The starting design is a 68-residue minibinder modelled against a bacterial universal stress protein.

Target: MVKYTHILVASDFTDNSGMVIKKAEELAKQMGSHLSLLHVVEPLPGYGYAFVGSAEIELQLVEEAKRQLAKLGKQLNVKDNDQYVEVGPTKIEITRVAEEIGADLIIVGSHGRHGLSNLLGSTANAVIHNADCDVLTVRLKDKI

Starting binder: EEEEEEEIITFSFNGKIYYGESTDDPYVVKIYDEDGDEITEDDPDYASARVLAFFGLGPDYTLAEKLN

Here is the predicted structure of the unmutated complex.
């Protein structure tokens, strides 16, 4: 029987992110695992690096992400020290943080585009193939 | 156009990639290895893969009731 001691769940705060985190919290409770939360802020596409002030925009995004993650952490009794907000490509930051904190399971949401996409989004696929620990995808029901 | 009625998730366990597939029976899942071969109770990973597949496929599976 599988046993995990430290679970990292990644959330994007968009539509059904609460479902992924609820599933992760349920699994952690059943296994007696430590639970950490991660949100990755992706830099603005293409233009943010060329503009004066792009660092201020990223700081604002990070601060908002921290506030949103803190609300979820409060609901789930996850302490601030177990909450992570990182900036970078999502697939890279998820695997990097898991390794840094010693997580033995990564939980990510899985959804593709309607009808034609693979069953696994590009982020979840990259995490599964690159992580040094186990990865579980949690199915997101909608295609919002 | 093809309709896909089965639910499939992907997960990794112990350095291996598996697929979990739902069935018409809400208490039964099929587990496949990366090569597409179904694994069963004879595989040492099966019990753990089944737990992960149930959690990943969603709320219609009740693992505690199934294992008791």

The binder's first strand runs alongside the target strand spanning D134 to R139, while its first helix rests against the target's N-terminus, L136 and helical residue L27. All structures and outcomes here are computed predictions about the interface, not measurements.

Each round is compared with the parent, the best design so far. Swapped residues always belong to the binder, and the partners they touch belong to the target.

## Round 1

We begin with F55→Y + P59→L. F55, in the first helix, rests on the target's L27, and P59, in the following loop, grazes K23. Predicted target engagement improves, and this becomes the parent. Y55 keeps L27, adds E26 and hydrogen-bonds to Q30, while L59 still only grazes K23. Tyrosine plausibly suits this patch, offering a ring to the leucine and a hydroxyl to its polar neighbour, though the swaps are not separated.

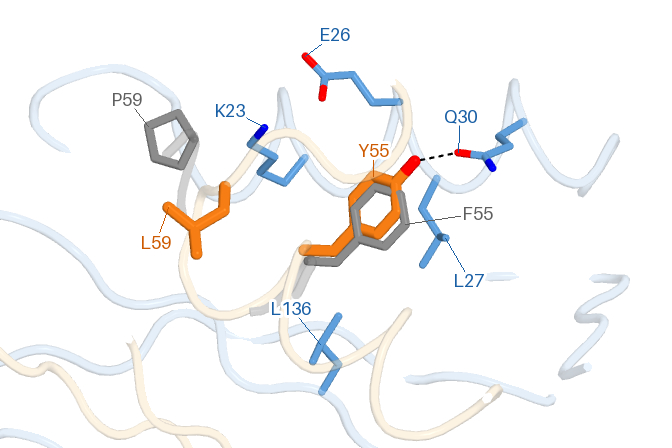
F55→Y + P59→L near target K23, E26, L27 and Q30, with old side chains gray, new ones orange and target residues blue. In every panel, a dashed line is a polar contact in that particular model; some don't hold up in repeat predictions, and the text doesn't count them.

## Round 2

Next is L59→I + Y61→F. L59 brushes K23, and Y61, in the second helix, lies against Q30. This variant is predicted to bind worse. Neither new residue holds a lasting contact, and the binder's Y55 loses E26. The missing hydroxyl or the branching of isoleucine may unsettle this corner.

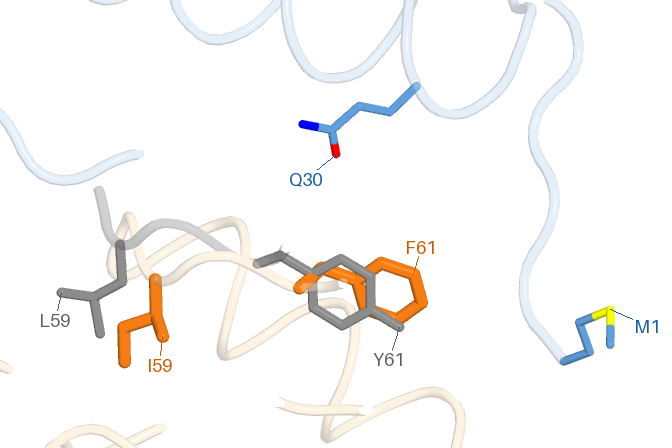
L59→I + Y61→F with target M1 and Q30.

## Round 3

In E7→D + G56→L, loop residue E7 starts with a salt bridge to K141, and G56 has a backbone hydrogen bond to R139. According to the model, binding decreases. The shorter D7 loses its partner, L56 trades R139 for K23 and L136, and the pose shifts. A bulky side chain probably cannot fit where glycine lets the backbones approach.

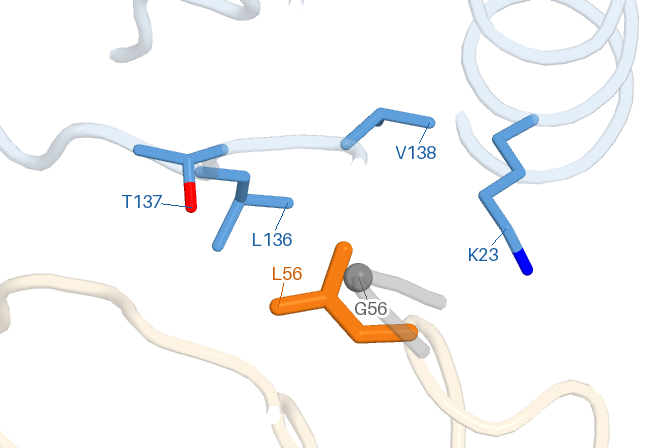
G56→L with target K23, L136, T137 and V138.

## Round 4

Consider S12→K + L52→D. Strand residue S12 hydrogen-bonds to the backbone of V135, and helix residue L52 nestles against Y4 and L136. Predicted affinity falls. K12 adds hydrogen bonds to the backbone of I128 and A131, and D52 bonds to Y4. But D52 gives up L136 and sits near the like charge of D134, a likely cost.

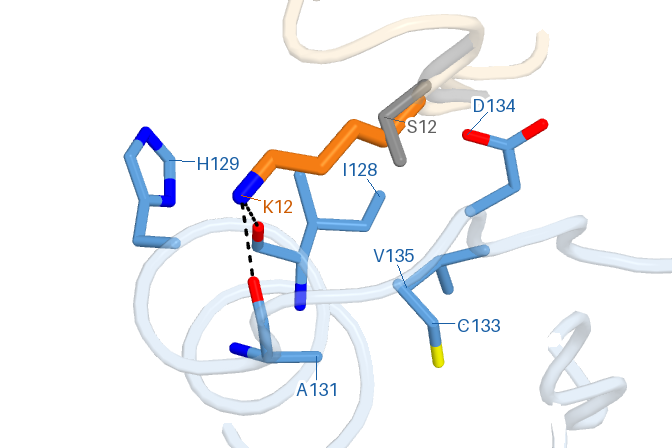
S12→K with target I128, A131 and V135.

## Round 5

With Y55→W + L59→P, we replace the tyrosine that touches E26, L27 and Q30, and the leucine skimming K23. Against the parent, the variant loses on predicted affinity. W55 covers those same residues without hydrogen-bonding to Q30, and P59 still skims K23. The binder's G56 also loses its bond to R139. Extra ring area seems a poor exchange for these bonds.

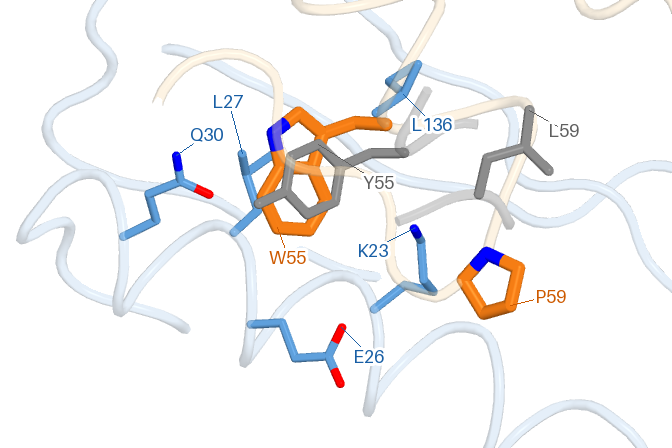
Y55→W + L59→P with target K23, E26, L27 and Q30.

## Round 6

Now take I17→M + L52→M. I17, on the second strand, touches I128 and H129, while L52 meets Y4 and L136. If tested, this pair is expected to come out far behind the parent. Both methionines keep the old partners, so the contacts do not explain so large a drop. Branched side chains may simply fit more snugly than flexible ones.

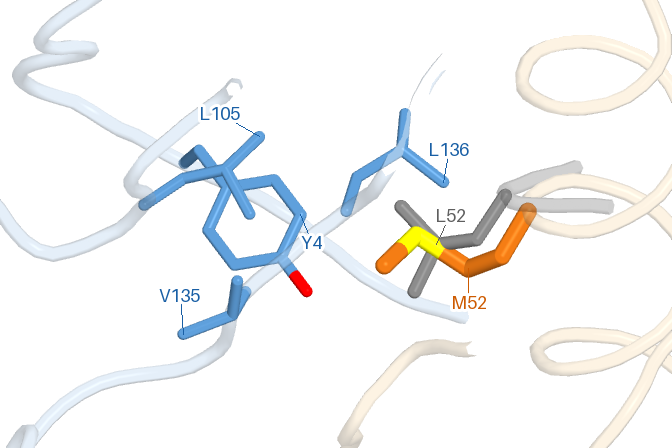
L52→M with target Y4, L105, V135 and L136.

## Round 7

The swaps are S12→A + T62→L. S12 bonds to the V135 backbone, and T62, in the second helix, hardly reaches Q30. Modelled engagement improves, and both are carried forward. A12 preserves the backbone pairing and settles against V135, while L62 makes fuller contact with Q30. Either could help: a methyl group suits valine, and leucine reaches farther than threonine.

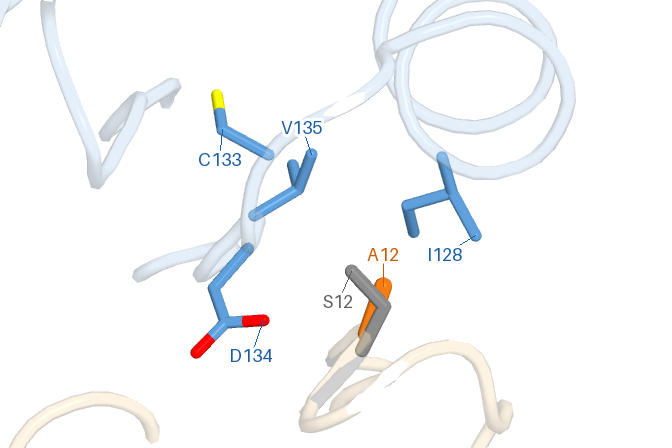
S12→A with target I128, C133, D134 and V135.

## Round 8

In I9→E + L59→E, strand residue I9 leans on R139, and the backbone of L59 by now hydrogen-bonds to K23. The prediction is that this variant binds far worse. E9 gains hydrogen bonds to T137 and R139, but E59 loses the K23 bond, and the binder's Y55 and Y61 shed helix contacts. Placing acids near basic residues apparently does not make up for the disturbed packing.

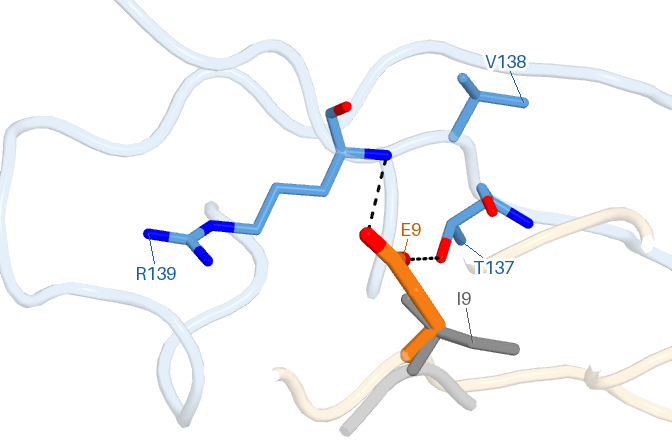
I9→E with target T137, V138 and R139.

## Round 9

We turn to Y55→W + L57→M. Y55 now spans K23, E26 and L27 and bonds to Q30, while its helix neighbour L57 has no regular partner. The model shows a large decrease in binding. W55 turns toward V2, L27 and M31, and M57 remains unengaged. The binder's S48 and L59 lose hydrogen bonds too, suggesting that the larger ring disrupts its surroundings.

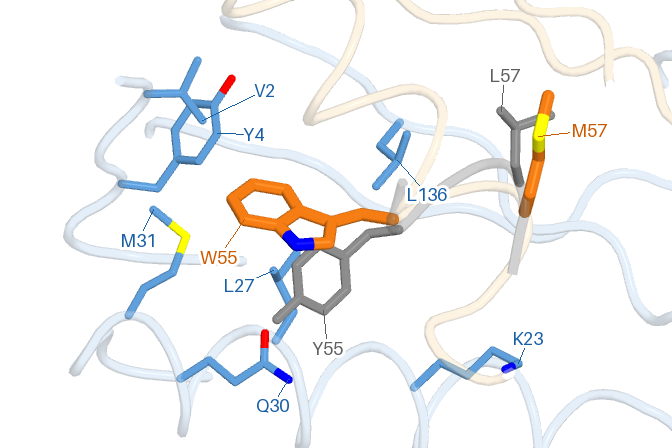
Y55→W + L57→M with target V2, K23, L27, Q30 and M31.

## Round 10

L52→W + Y55→Q changes both the leucine on Y4 and L136 and the tyrosine on the target helix. Computed affinity falls. The binder adopts a different pose, with W52 touching V2 and bonding to D134, and Q55 moving to M1 and V2. Both original patches are abandoned, perhaps because the new shapes no longer match them.

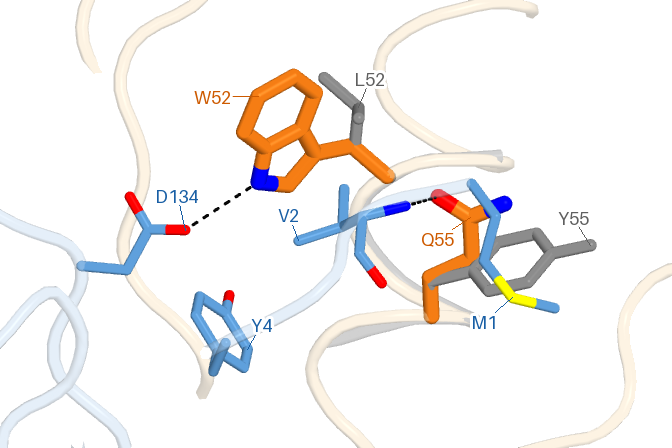
L52→W + Y55→Q with target M1, V2, Y4 and D134, the old binder laid onto the new pose.

## Round 11

Next comes I17→A + Y55→E. I17 covers I128 and H129, and Y55 lies across K23, E26 and L27, bonded to Q30. The variant loses heavily on predicted affinity. A17 retains only H129. E55 forms a salt bridge with K23 but also approaches the negative E26, and the binder's F13 and S48 release V2. Repulsion and lost hydrophobic coverage probably outweigh the bridge.

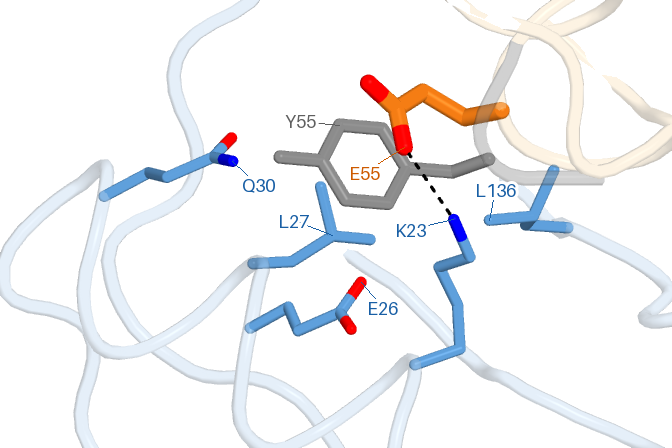
Y55→E with target K23, E26, L27 and Q30.

## Round 12

In L52→T + L62→F, the outgoing leucines contact Y4 and L136, and Q30, respectively. This design is expected to finish far behind the parent. The model cannot place it reliably, so there are no new contacts to interpret. Threonine may underfill the hydrophobic site at 52, but the phenylalanine could also be responsible.

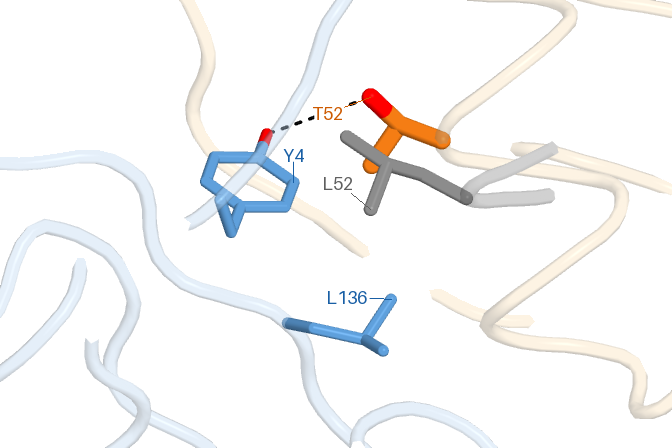
L52→T with target Y4 and L136.

## Round 13

Here we have V51→M + Y61→V. V51, in the first helix, touches M1, and Y61 touches Q30. Predicted engagement is reduced. M51 extends to M31, but V61 drops away from the target, and the binder's Y55 and L59 both lose K23. The losses cluster around the shortened residue 61, making it the likelier cause.

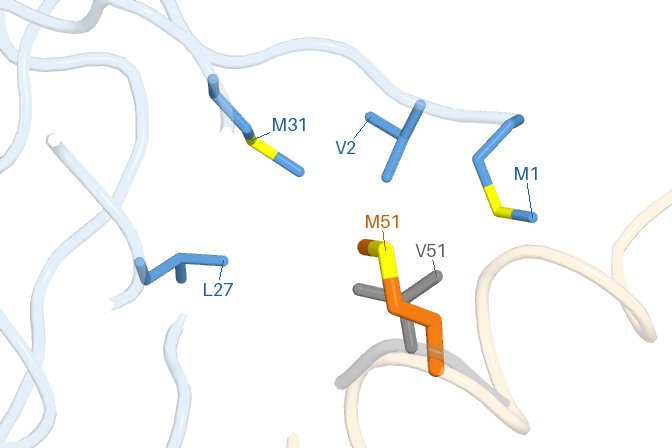
V51→M with target M1, V2, L27 and M31.

## Round 14

Take S48→A + Y55→F, which removes the hydroxyls from residues bonded to the V2 backbone and to Q30. The variant is modelled to bind worse. A48 still touches V2, and F55 touches L27 and Q30, but both hydrogen bonds vanish, as does the one from the binder's L59 to K23. The hydroxyls may help hold the helix in register.

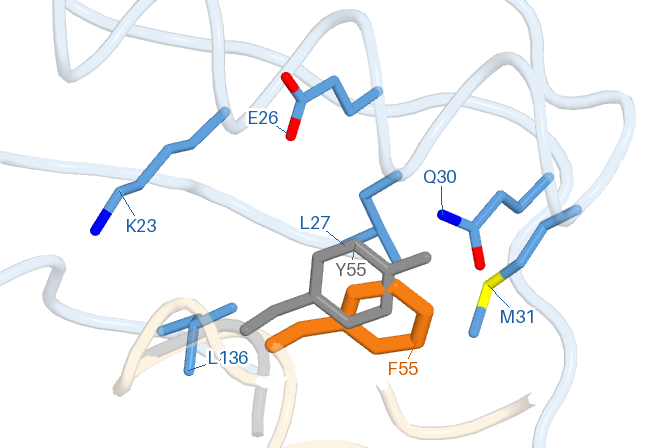
Y55→F with target K23, E26, L27 and Q30.

## Round 15

In S48→N + Y61→R, helix residue S48 starts bonded to V2, and Y61 rests against Q30. The structural model indicates decreased binding. N48 keeps the bond and adds M1, but R61 finds no stable partner. The binder's Y55 loses K23 and E26, while its D60 approaches both, meeting attraction and repulsion together. Losing tyrosine 61 again appears to rearrange this edge.

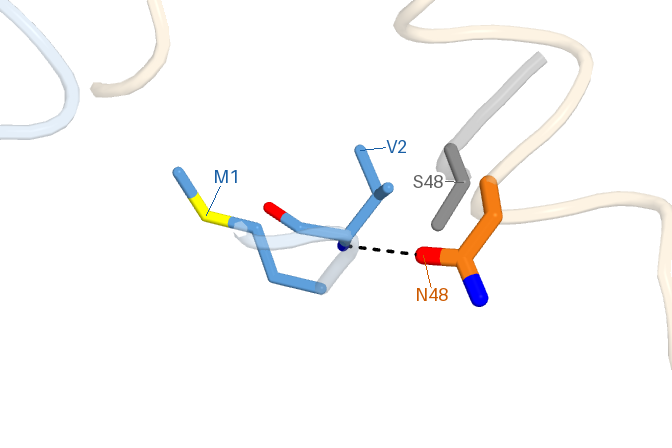
S48→N with target M1 and V2.

## Round 16

Now consider D37→E + V51→M. Loop residue D37 has no persistent target contact, and V51 touches M1. Predicted affinity rises, giving a new parent. E37 stays unengaged, while M51 reaches across M1, L27 and M31. The long, flexible side chain probably fills this hydrophobic patch better than valine. That fits Y61→V being the liability in round 13, although an indirect effect of E37 remains possible.

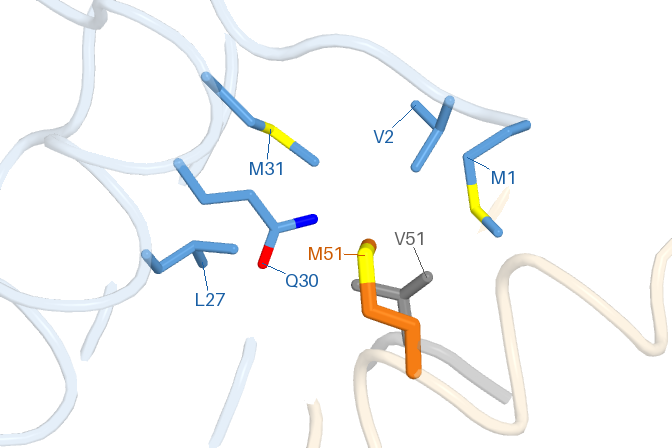
V51→M with target M1, V2, L27 and M31.

## Round 17

L59→I + Y61→F returns on this parent, where L59 bonds to K23 through its backbone and Y61 meets Q30. It loses by a wide margin on computed affinity. I59 disengages, F61 moves to M1, and the binder's M51 and Y55 lose L27 and K23, respectively. As in round 2, these conservative-looking swaps seem to disturb their neighbours.

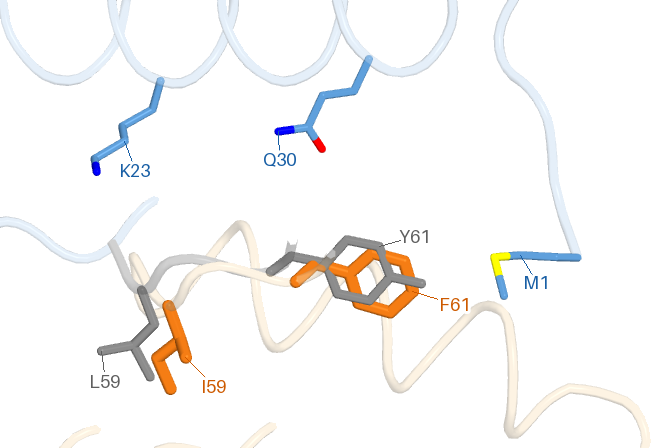
L59→I + Y61→F with target M1, K23 and Q30.

## Round 18

In E5→T + Y55→F, loop residue E5 touches and hydrogen-bonds to H114, while Y55 covers the target helix and bonds to Q30. The variant is expected to trail the parent. T5 loses H114. F55 keeps E26, L27 and Q30 but forfeits the hydrogen bond and K23. This echoes round 14 and supports a role for the hydroxyl, without isolating it.

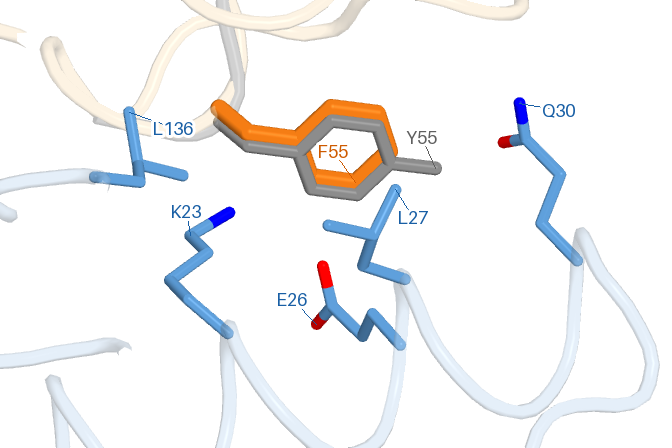
Y55→F with target K23, E26, L27 and Q30.

## Round 19

The pair is I8→V + L62→Q. Strand residue I8 just brushes N118, and L62 lies against Q30. Predicted engagement is comparable to the parent's, so the parent stays. V8 sits more firmly against N118, while Q62 loosens from Q30. The changes may offset each other, or both positions may be tolerant.

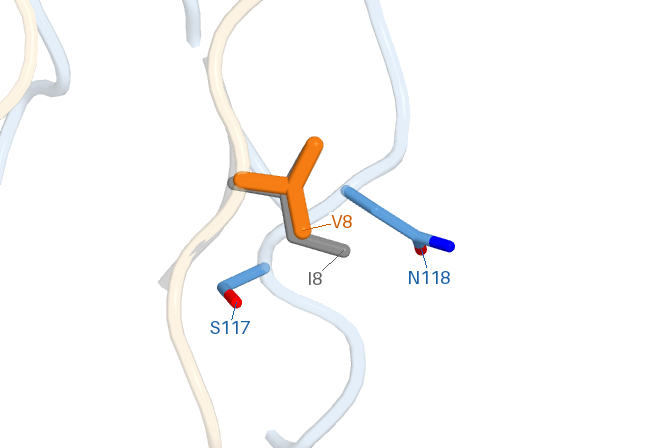
I8→V with target S117 and N118.

## The resulting design

The best design comes from round 16 and carries S12→A + D37→E + V51→M + F55→Y + P59→L + T62→L. It is predicted to bind far better than the start, with a confidently modelled interface.

Final binder: EEEEEEEIITFAFNGKIYYGESTDDPYVVKIYDEDGEEITEDDPDYASARMLAFYGLGLDYLLAEKLN

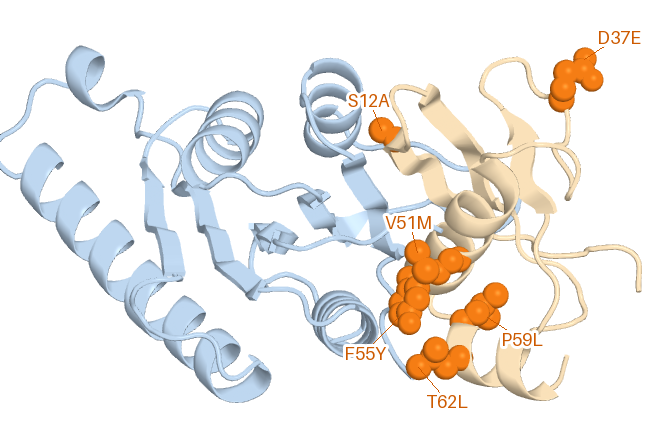
The whole final complex, with the target pale blue, the binder pale orange and side chains that differ from the start as orange spheres.

## What this target wants

Because swaps come in pairs, preferences at single positions are inferences. The predictions favor backbone pairing of binder residues 10 and 12 with the target's T137 and V135. A small alanine suits 12, with isoleucines at 9 and 17 covering target R139 and I128.

Along the binder's first helix, they favor serine at 48 bonding to V2, methionine at 51 filling the M1, L27 and M31 patch, and leucine at 52 against Y4 and L136. Tyrosine at 55 supplies both a ring for L27 and a hydrogen bond to Q30, and glycine at 56 leaves room beside R139. Beyond that helix, leucine at 59 and tyrosine at 61 maintain contact with K23 and Q30, while 62 appears more forgiving.

The predictions disfavor acids near the target's D134 or E26, bulk at binder position 56, and every tested replacement of L52, Y55 or Y61. A new hydrogen bond or salt bridge does not appear to pay when it comes at the cost of the surrounding packing.